A nanobody against a Flavobacteriaceae class I SAM-dependent methyltransferase

Target methyltransferase sequence: MTYFEFSAYLRFLLKSTNAHGVHSPFVFNYVTQCLSSKKKHSKDKSINVLLNSIAYFSAKSIWIAEGSKAQKIVKKYDSNLIWNTPPFDILFFEELDKKGFMTLLSEGKIHNDTIIFINSIYTNPQKHELWKELINIPGITVSMDMFHLGALSIRKEQLKQHFTIRI

Starting nanobody (the binder), numbered sequentially along the chain: QVQLQESGGGLVQAGGSLRLSCAASGSIPSNSQMTWYRQAPGKQREWVATMIDDGRTYYASSVEGRFTLSRDNAKNTVYLQMNSLKPEDTAVYYCNLATSSAQYWGQGTQVTVSS

The two are predicted to dock like this:
């Protein structure tokens, strides 16, 4: 763990403690019914969130980088998923910038119910800056900072809100 | 194996309507999705609309409100109702069935909207 990541973790813990108070039924239900799950499929917290979220959202179409550790684990866990066929219910990125997000929109790769995960959003200052730029995009309504990963939603019915959630 | 056949294309004046059909033959696996794409001359293929086997539907912004998906499970057929057609909707329309193991494509049906 780098100095940046360690210091970011301390700030995250303080903010998540002081920012509790979820006024979104969508986020509240996700936190209480999915993210609070005691079921551990992997030592990797991001992969556990991904697997629990696939079940919670009843996701059918998934994108994860071909040949990645996450893809191998998810394929072993659920053999009925549809892979790499847009539009996606869930996408799991190691890195995503503003241009990449706008491309997802313009190419019809995401829909109103899509959840976009971005792994390791605190690994270094550059990745954290990418996360901060993404959450400010007007079309992104809900963002969830879980330290180990972030989640984005474009749900039009949601107010634009940014949550810091301990997992 | 699954085979897909599109039908219902044709020539229509702007403001008119057409209904496309995508009929699937063979045994359709569970957990599938049926998608309409279109390709105009000189352009890349673009996503139009998707129906998930659980009934969820999603539309490209350019067609939302004008196009509607429906299905007849007894006939293994998905329909695309296209209303308020514009010259910009002129394209070859393709259906795609995606499953966990394979994708299947139809041969396409031409839609031409005259001004």
């Amino acid at each position: 763990m780098t100095y940046f990541e360690f210091s970011a973790y301390l700030r995250f813990l303080l903010k998540s403690t002081n920012a509790h108070g979820v006024h979104s039924p969508f986020v509240f239900n996700y936190v209480t019914q999915c993210l609070s799950s005691k079921k551990k499929h992997s030592k990797d917290k991001s992969i556990n969130v991904l697997l629990n979220s696939i079940a919670y959202f009843s996701a059918k179409s998934i994108w994860i980088a071909e040949g990645s550790k996450a893809q191998k684990i998810v394929k072993k866990y659920d053999s009925n998923l549809i892979w790499n066929t847009p539009p996606f219910d869930i996408l799991f990125f190691e890195e995503l910038d503003k241009k990449g997000f706008m491309t997802l929109l313009s190419e019809g790769k995401i829909h109103n119910d899509t959840i976009i995960f971005i792994n390791s959003i605190y690994t270094n200052p550059q990745k954290h800056e990418l996360w901060k730029e993404l959450i400010n995009i007007p079309g992104i309504t809900v963002s969830m900072d879980m330290f180990h990963l972030g989640a984005l939603s474009i749900r039009k019915e949601q107010l634009k809100q940014h949550f810091t959630i301990r997992i | 194996q699954v085979q897909l056949q599109e039908s219902g294309g044709g020539l229509v004046q702007a403001g008119g309507s057409l209904r496309l059909s995508c009929a699937a033959s063979g045994s359709i696996p569970s957990n599938s999705q049926m998608t309409w794409y279109r390709q105009a001359p000189g352009k890349q293929r673009e996503w139009v609309a998707t129906m998930i086997d659980d009934g969820r539907t999603y539309y490209a912004s350019s067609v939302e409100g004008r196009f509607t998906l429906s299905r007849d499970n007894a006939k293994n057929t998905v329909y695309l109702q296209m209303n308020s057609l514009k010259p910009e909707d002129t394209a070859v329309y393709y259906c795609n069935l995606a499953t966990s193991s394979a994708q299947y494509w139809g041969q396409g049906t031409q839609v031409t909207v005259s001004s």

All structures and effects on binding described here are computed, and none has been measured.

Mutant 1. According to the prediction, Gln33Asn makes the binder far worse at holding the target. In the starting design, Gln33 of CDR1 rests against the target's Ile82 and hydrogen bonds to the backbone of Thr85 and Pro86. Asparagine keeps the amide but is one methylene shorter, so it may be unable to reach those backbone groups. The mutant has no reliable modelled pose, and the starting design remains the template, the best design so far and the one to which the next mutation is applied.

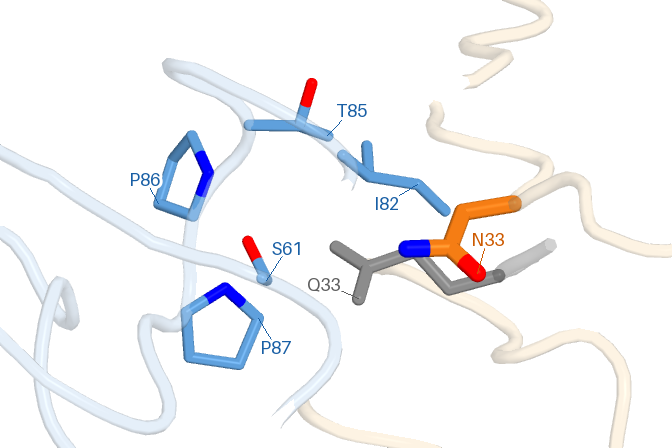
Gln33Asn near target residues Ser61, Ile82, Thr85, Pro86 and Pro87, with the old side chain in gray, the new one in orange and the target's residues in blue. Throughout, dashed lines are the polar contacts of just the one model drawn; the text counts only contacts that most of the models share.

Mutant 2. The Asp53Thr mutant probably binds the target worse. Asp53, in CDR2, forms a salt bridge with the target's Lys60, whereas the neutral threonine makes no lasting contact. The neighboring binder residue Asp54 also loses its packing against Lys60, although Asn31 gains a contact with the target's Ile82. The likely cost is the missing negative charge beside the lysine, and the template keeps Asp53.

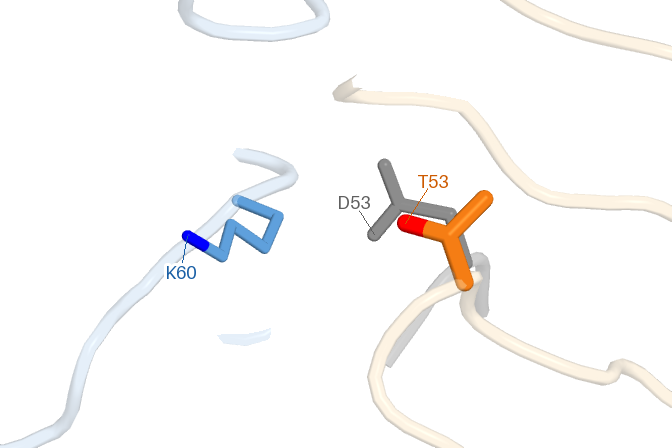
Asp53Thr beside the target's Lys60.

Mutant 3. Applied to the template, Gln103Glu is predicted to favor binding. Gln103, in CDR3, packs against the target's Thr85 and hydrogen bonds to it, while the glutamate only grazes that residue. The contacts therefore do not explain the gain. The mutation adds a negative charge with almost no change in size, so a longer-range electrostatic effect is possible, but no new salt bridge appears at this position. This mutant becomes the template.

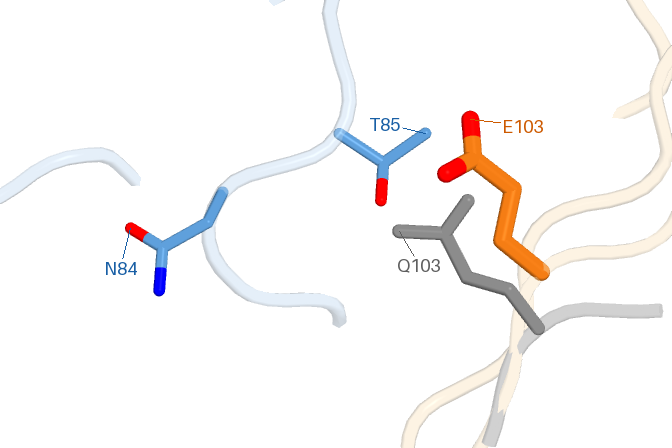
Gln103Glu near the target's Asn84 and Thr85.

Mutant 4. When Thr50Leu goes into the binder, predicted affinity for the target falls sharply. Thr50 of CDR2 lies against the target's Pro87, which the binder's framework residue Trp47 also touches. A hydrophobic side chain might seem a good partner for a proline ring, but leucine is longer than threonine and may not fit the space available. The complex can no longer be modelled with confidence, so crowding remains an inference. Thr50 stays.

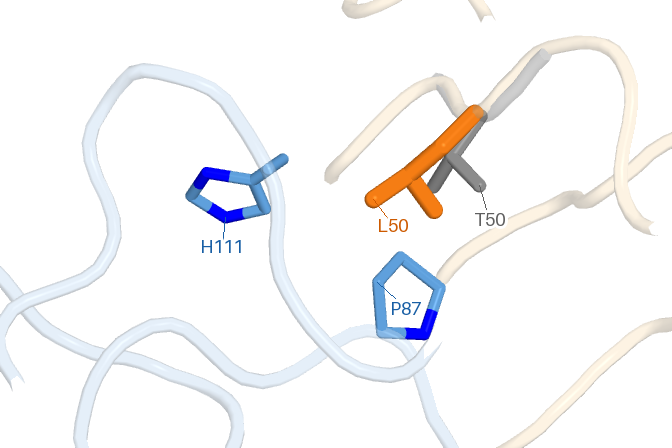
Thr50Leu laid onto the template's pose, near the target's Pro87 and His111.

Mutant 5. With Asn31Phe in place, the binder plausibly binds the target much worse. In the current template, Asn31 of CDR1 hydrogen bonds to the target's Lys60 and to the backbone of Asn80, and also packs against Asn80. Phenylalanine touches both residues but can form neither hydrogen bond, and the binder's Asp54 loses its contact with Lys60. The ring may be too bulky to sit here without disturbing the arrangement around the lysine. The template is unchanged.

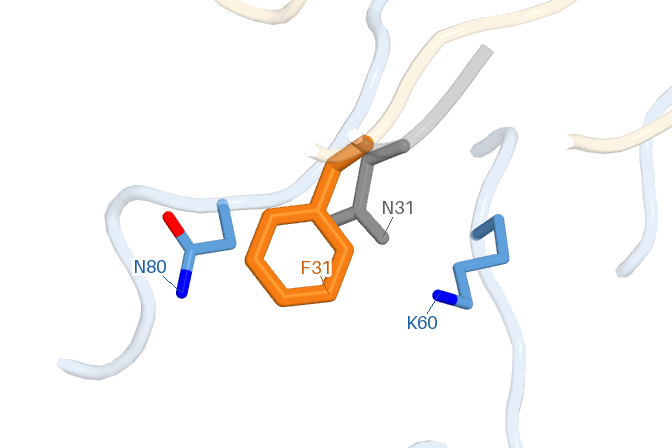
Asn31Phe beside the target's Lys60 and Asn80.

Mutant 6. The Ser32Lys mutant, set against the template, is predicted to be a far weaker binder. Ser32, in CDR1, only brushes the target's Ile82, and the lysine finds no steady partner. The losses appear elsewhere in the binder: Asn31 loses its hydrogen bond to the target's Lys60, Gln33 its bond to the Pro86 backbone, and Asp53 its salt bridge with Lys60. A new positive charge may repel Lys60 or unsettle the loop. A residue with almost no contact of its own can thus matter to its neighbors, and the mutation is dropped.

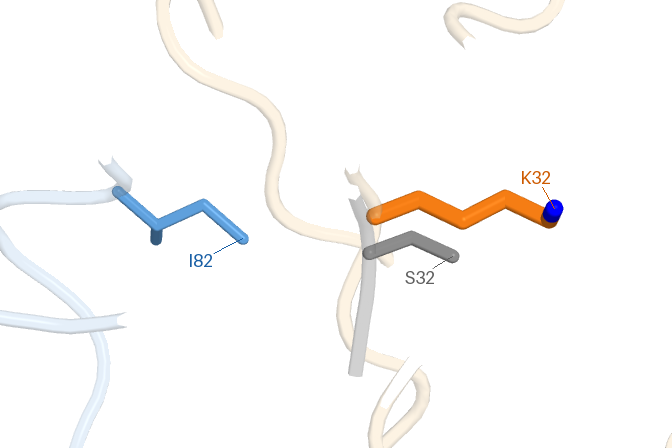
Ser32Lys near the target's Ile82.

Mutant 7. The prediction is that Asn31Asp leaves the binder much less able to hold the target, and no dependable pose emerges. Aspartate has nearly the shape of asparagine and could in principle pair with the target's Lys60. However, it cannot donate a side-chain hydrogen bond, as asparagine may be doing to the Asn80 backbone. A charge placed close to that backbone and to the target's hydrophobic Ile82 could also be costly to strip of water. The template keeps Asn31.

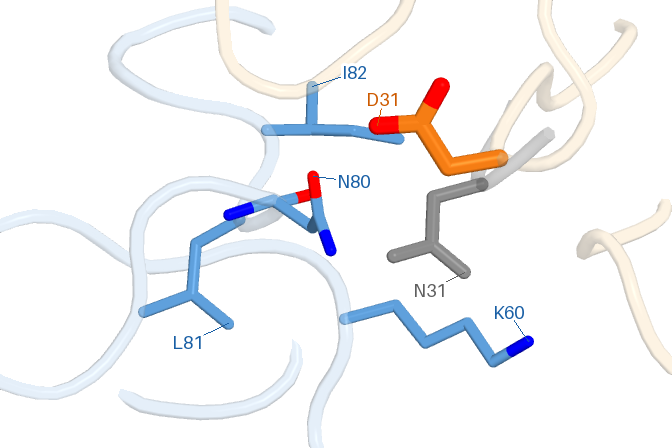
Asn31Asp laid onto the template's pose, near the target's Lys60, Asn80, Leu81 and Ile82.

Mutant 8. The Tyr58Asn mutant probably binds the target far worse. Tyr58 of CDR2 packs against the target's His111 and Asp113 and hydrogen bonds to Asp113. Asparagine can also form hydrogen bonds, but it is much shorter and has no aromatic face, so it likely gives up both the reach and the packing. The mutant cannot be placed on the target with confidence, and Tyr58 stays.

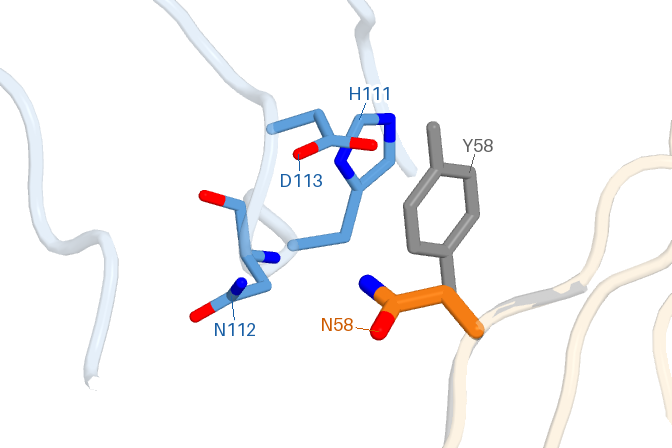
Tyr58Asn laid onto the template's pose, near the target's His111, Asn112 and Asp113.

Mutant 9. Applied to the template, Asn31Leu strongly disfavors predicted binding. Leucine gives up the hydrogen bonds of asparagine to the target's Lys60 and Asn80, and packs against Lys60, Asn80, Leu81 and Ile82. Touching more of the target does not make this a better design. The contacts alone do not explain so large a drop, although leucine, like phenylalanine, may take up more room than the site comfortably offers. The template is unchanged.

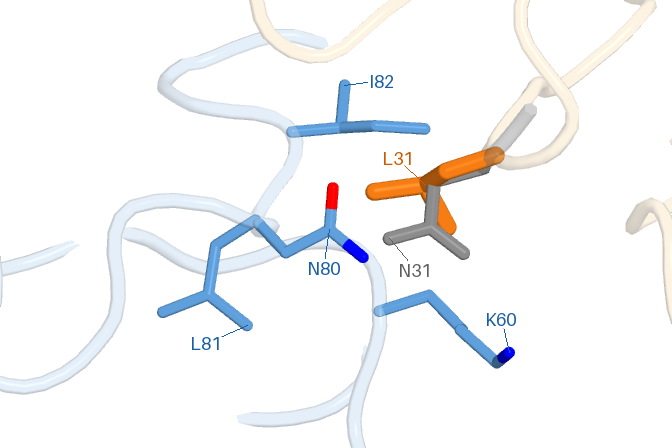
Asn31Leu among the target's Lys60, Asn80, Leu81 and Ile82.

Mutant 10. Putting Asn31Trp into the binder greatly lowers its computed affinity for the target. The small amide that bonds to the target's Lys60 and Asn80 gives way to the largest side chain of all, and the modelled pose becomes unreliable. Together with the phenylalanine and leucine results, this suggests a limit on size at position 31. The mutation is not carried forward.

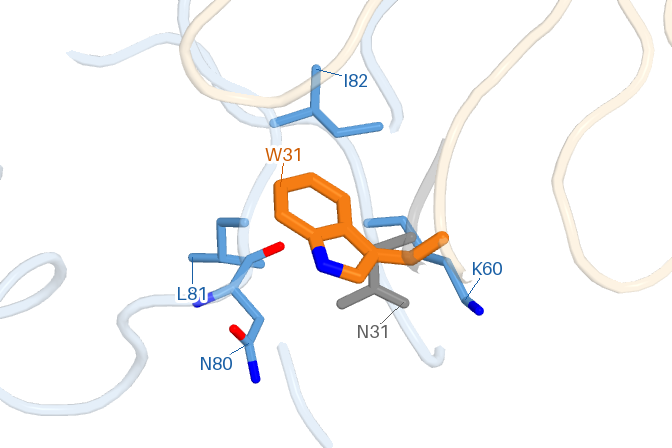
Asn31Trp laid onto the template's pose, near the target's Lys60, Asn80, Leu81 and Ile82.

Mutant 11. With Tyr58Gln in place, the binder is expected to bind the target much worse. Glutamine reaches farther than the asparagine of mutant 8, yet it too yields no trustworthy pose. Neither amide substitutes for tyrosine, which suggests that the target's His111 and Asp113 are best met by a broad, rigid ring with a hydroxyl at its tip. These mutants cannot separate the ring's contribution from the hydroxyl's. The template keeps Tyr58.

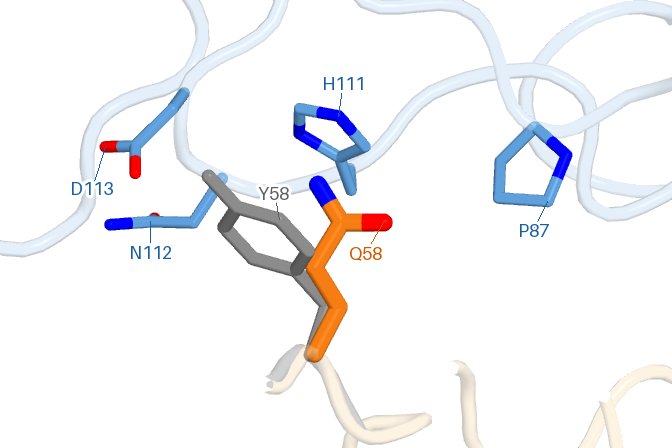
Tyr58Gln laid onto the template's pose, near the target's Pro87, His111, Asn112 and Asp113.

Mutant 12. The Glu103Asn mutant, set against the template, is a roughly equivalent binder in the prediction. Asparagine restores a hydrogen bond to the target's Thr85, which glutamate hardly touches. The original glutamine makes such a bond too and fares worse than glutamate, so the bond does not seem to decide the outcome. Since neutral asparagine does about as well as glutamate, a negative charge does not appear necessary either. The template keeps Glu103.

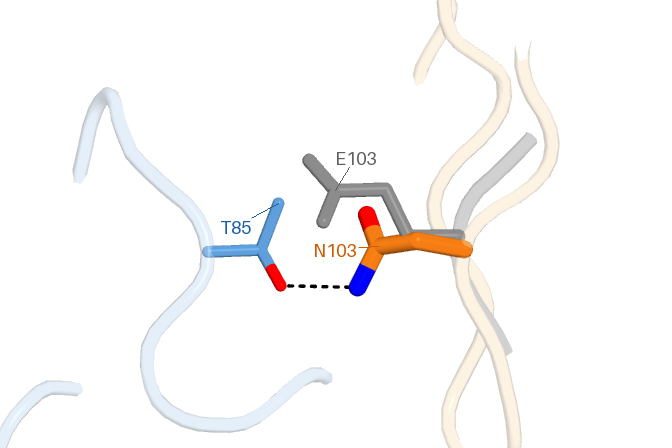
Glu103Asn beside the target's Thr85.

Mutant 13. According to the prediction, Asn31Val makes the binder better at holding the target. Valine gives up both hydrogen bonds of asparagine and packs against the target's Lys60, Asn80 and Ile82. Those bonds are therefore dispensable, and their loss alone cannot account for the earlier results at this position. A reading that fits every substitution is that the site prefers a compact, uncharged side chain: valine offers Ile82 a hydrophobic surface without the bulk of leucine, phenylalanine or tryptophan, or the charge of aspartate. This mutant becomes the template.

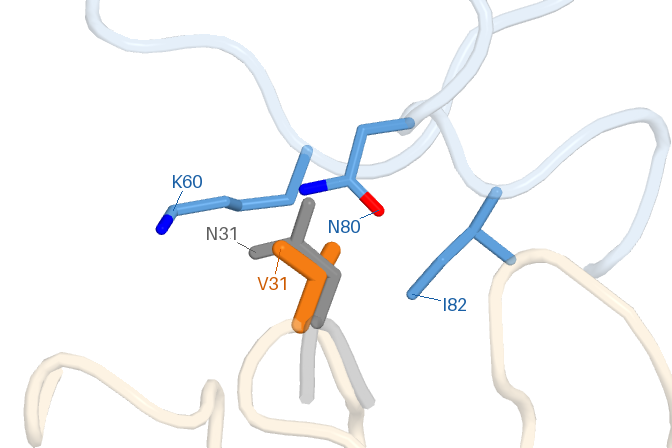
Asn31Val against the target's Lys60, Asn80 and Ile82.

Mutant 14. The Ser32Trp mutant probably binds the target better. Like serine, tryptophan makes only glancing contact with the target's Ile82, so direct contacts do not explain the improvement. The large ring may help hold CDR1 in a shape that suits the adjacent Val31 and Gln33. The position evidently has room for bulk, which makes charge a likelier reason than size for the result with lysine. This mutant becomes the template, now carrying Val31, Trp32 and Glu103.

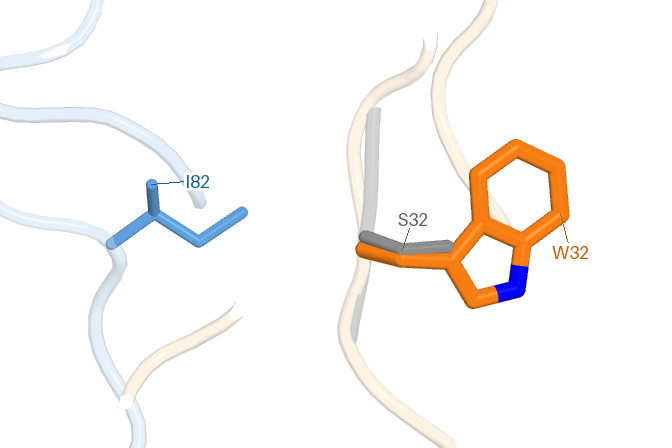
Ser32Trp near the target's Ile82.

Mutant 15. Applied to the template, Gln33Trp is predicted to disfavor binding heavily. Gln33 here packs against the target's Ile82 and hydrogen bonds to the backbone of Thr85, Pro86 and Pro87. A rigid indole with a single donor is unlikely to reproduce that network and may crowd the loop, and no convincing pose is found. With both a shorter and a larger replacement faring badly, the site seems to need the length and amide of glutamine together. Gln33 stays.

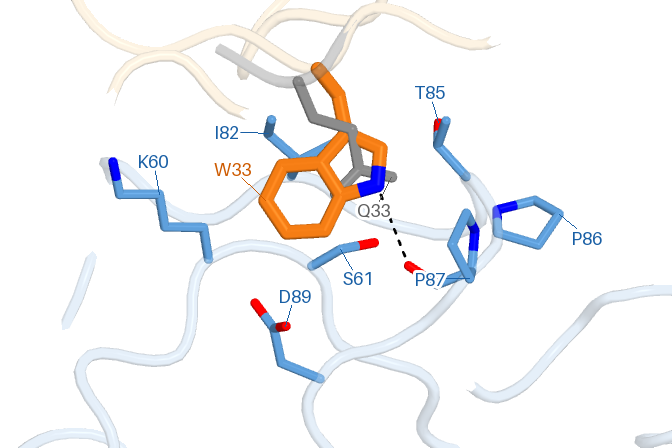
Gln33Trp near the target's Lys60, Ser61, Ile82, Thr85, Pro86, Pro87 and Asp89.

The best design overall is mutant 14, which combines Gln103Glu, Asn31Val and Ser32Trp. It is predicted to bind far better than the starting design, and its interface is modelled with confidence.

Final nanobody sequence: QVQLQESGGGLVQAGGSLRLSCAASGSIPSVWQMTWYRQAPGKQREWVATMIDDGRTYYASSVEGRFTLSRDNAKNTVYLQMNSLKPEDTAVYYCNLATSSAEYWGQGTQVTVSS

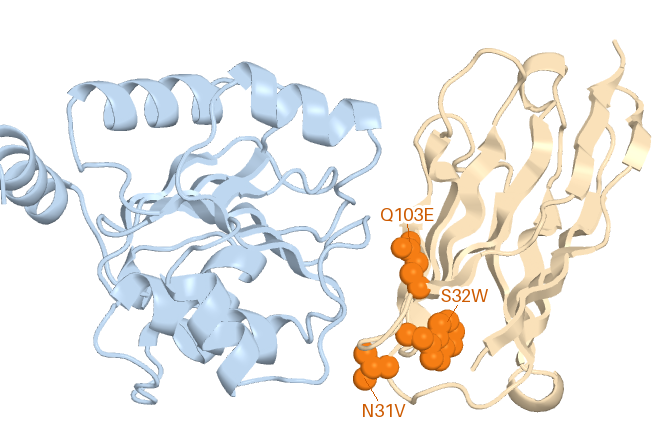
The whole final complex, with the target in pale blue, the binder in pale orange and the side chains that differ from the start as orange spheres.

The predictions favor a binder that meets this mostly loop-built surface with closely fitted side chains. Gln33 bonds to the target's backbone from Thr85 to Pro87, the small Thr50 sits against Pro87, Tyr58 covers His111 and Asp113, and the acidic Asp53 pairs with Lys60. Every replacement tried at these positions lowers predicted binding. Position 31 does best with a compact hydrophobic residue, valine, which in the final model packs against the target's Asn80 and Ile82. Tryptophan is favored at position 32, and glutamate or asparagine at 103, for reasons the contacts leave open.

Other binder residues support the final modelled interface but are untested by mutation. Arg56 and Glu64 form salt bridges with the target's Asp89 and Lys156, respectively, and Arg56 and Tyr37 bond to the backbone of Ser58 and Pro86. Trp47 packs against Pro87 and Gly108, Ile52 against Lys60, Ala98 against Thr85, and Ser100 against Asn80.

The predictions argue against bulk or a negative charge at binder position 31, lysine at 32, a shorter or larger residue at 33, leucine at 50, loss of the acid at 53, and an amide in place of the ring at 58. An extra contact or hydrogen bond is not enough by itself to improve predicted binding to this target.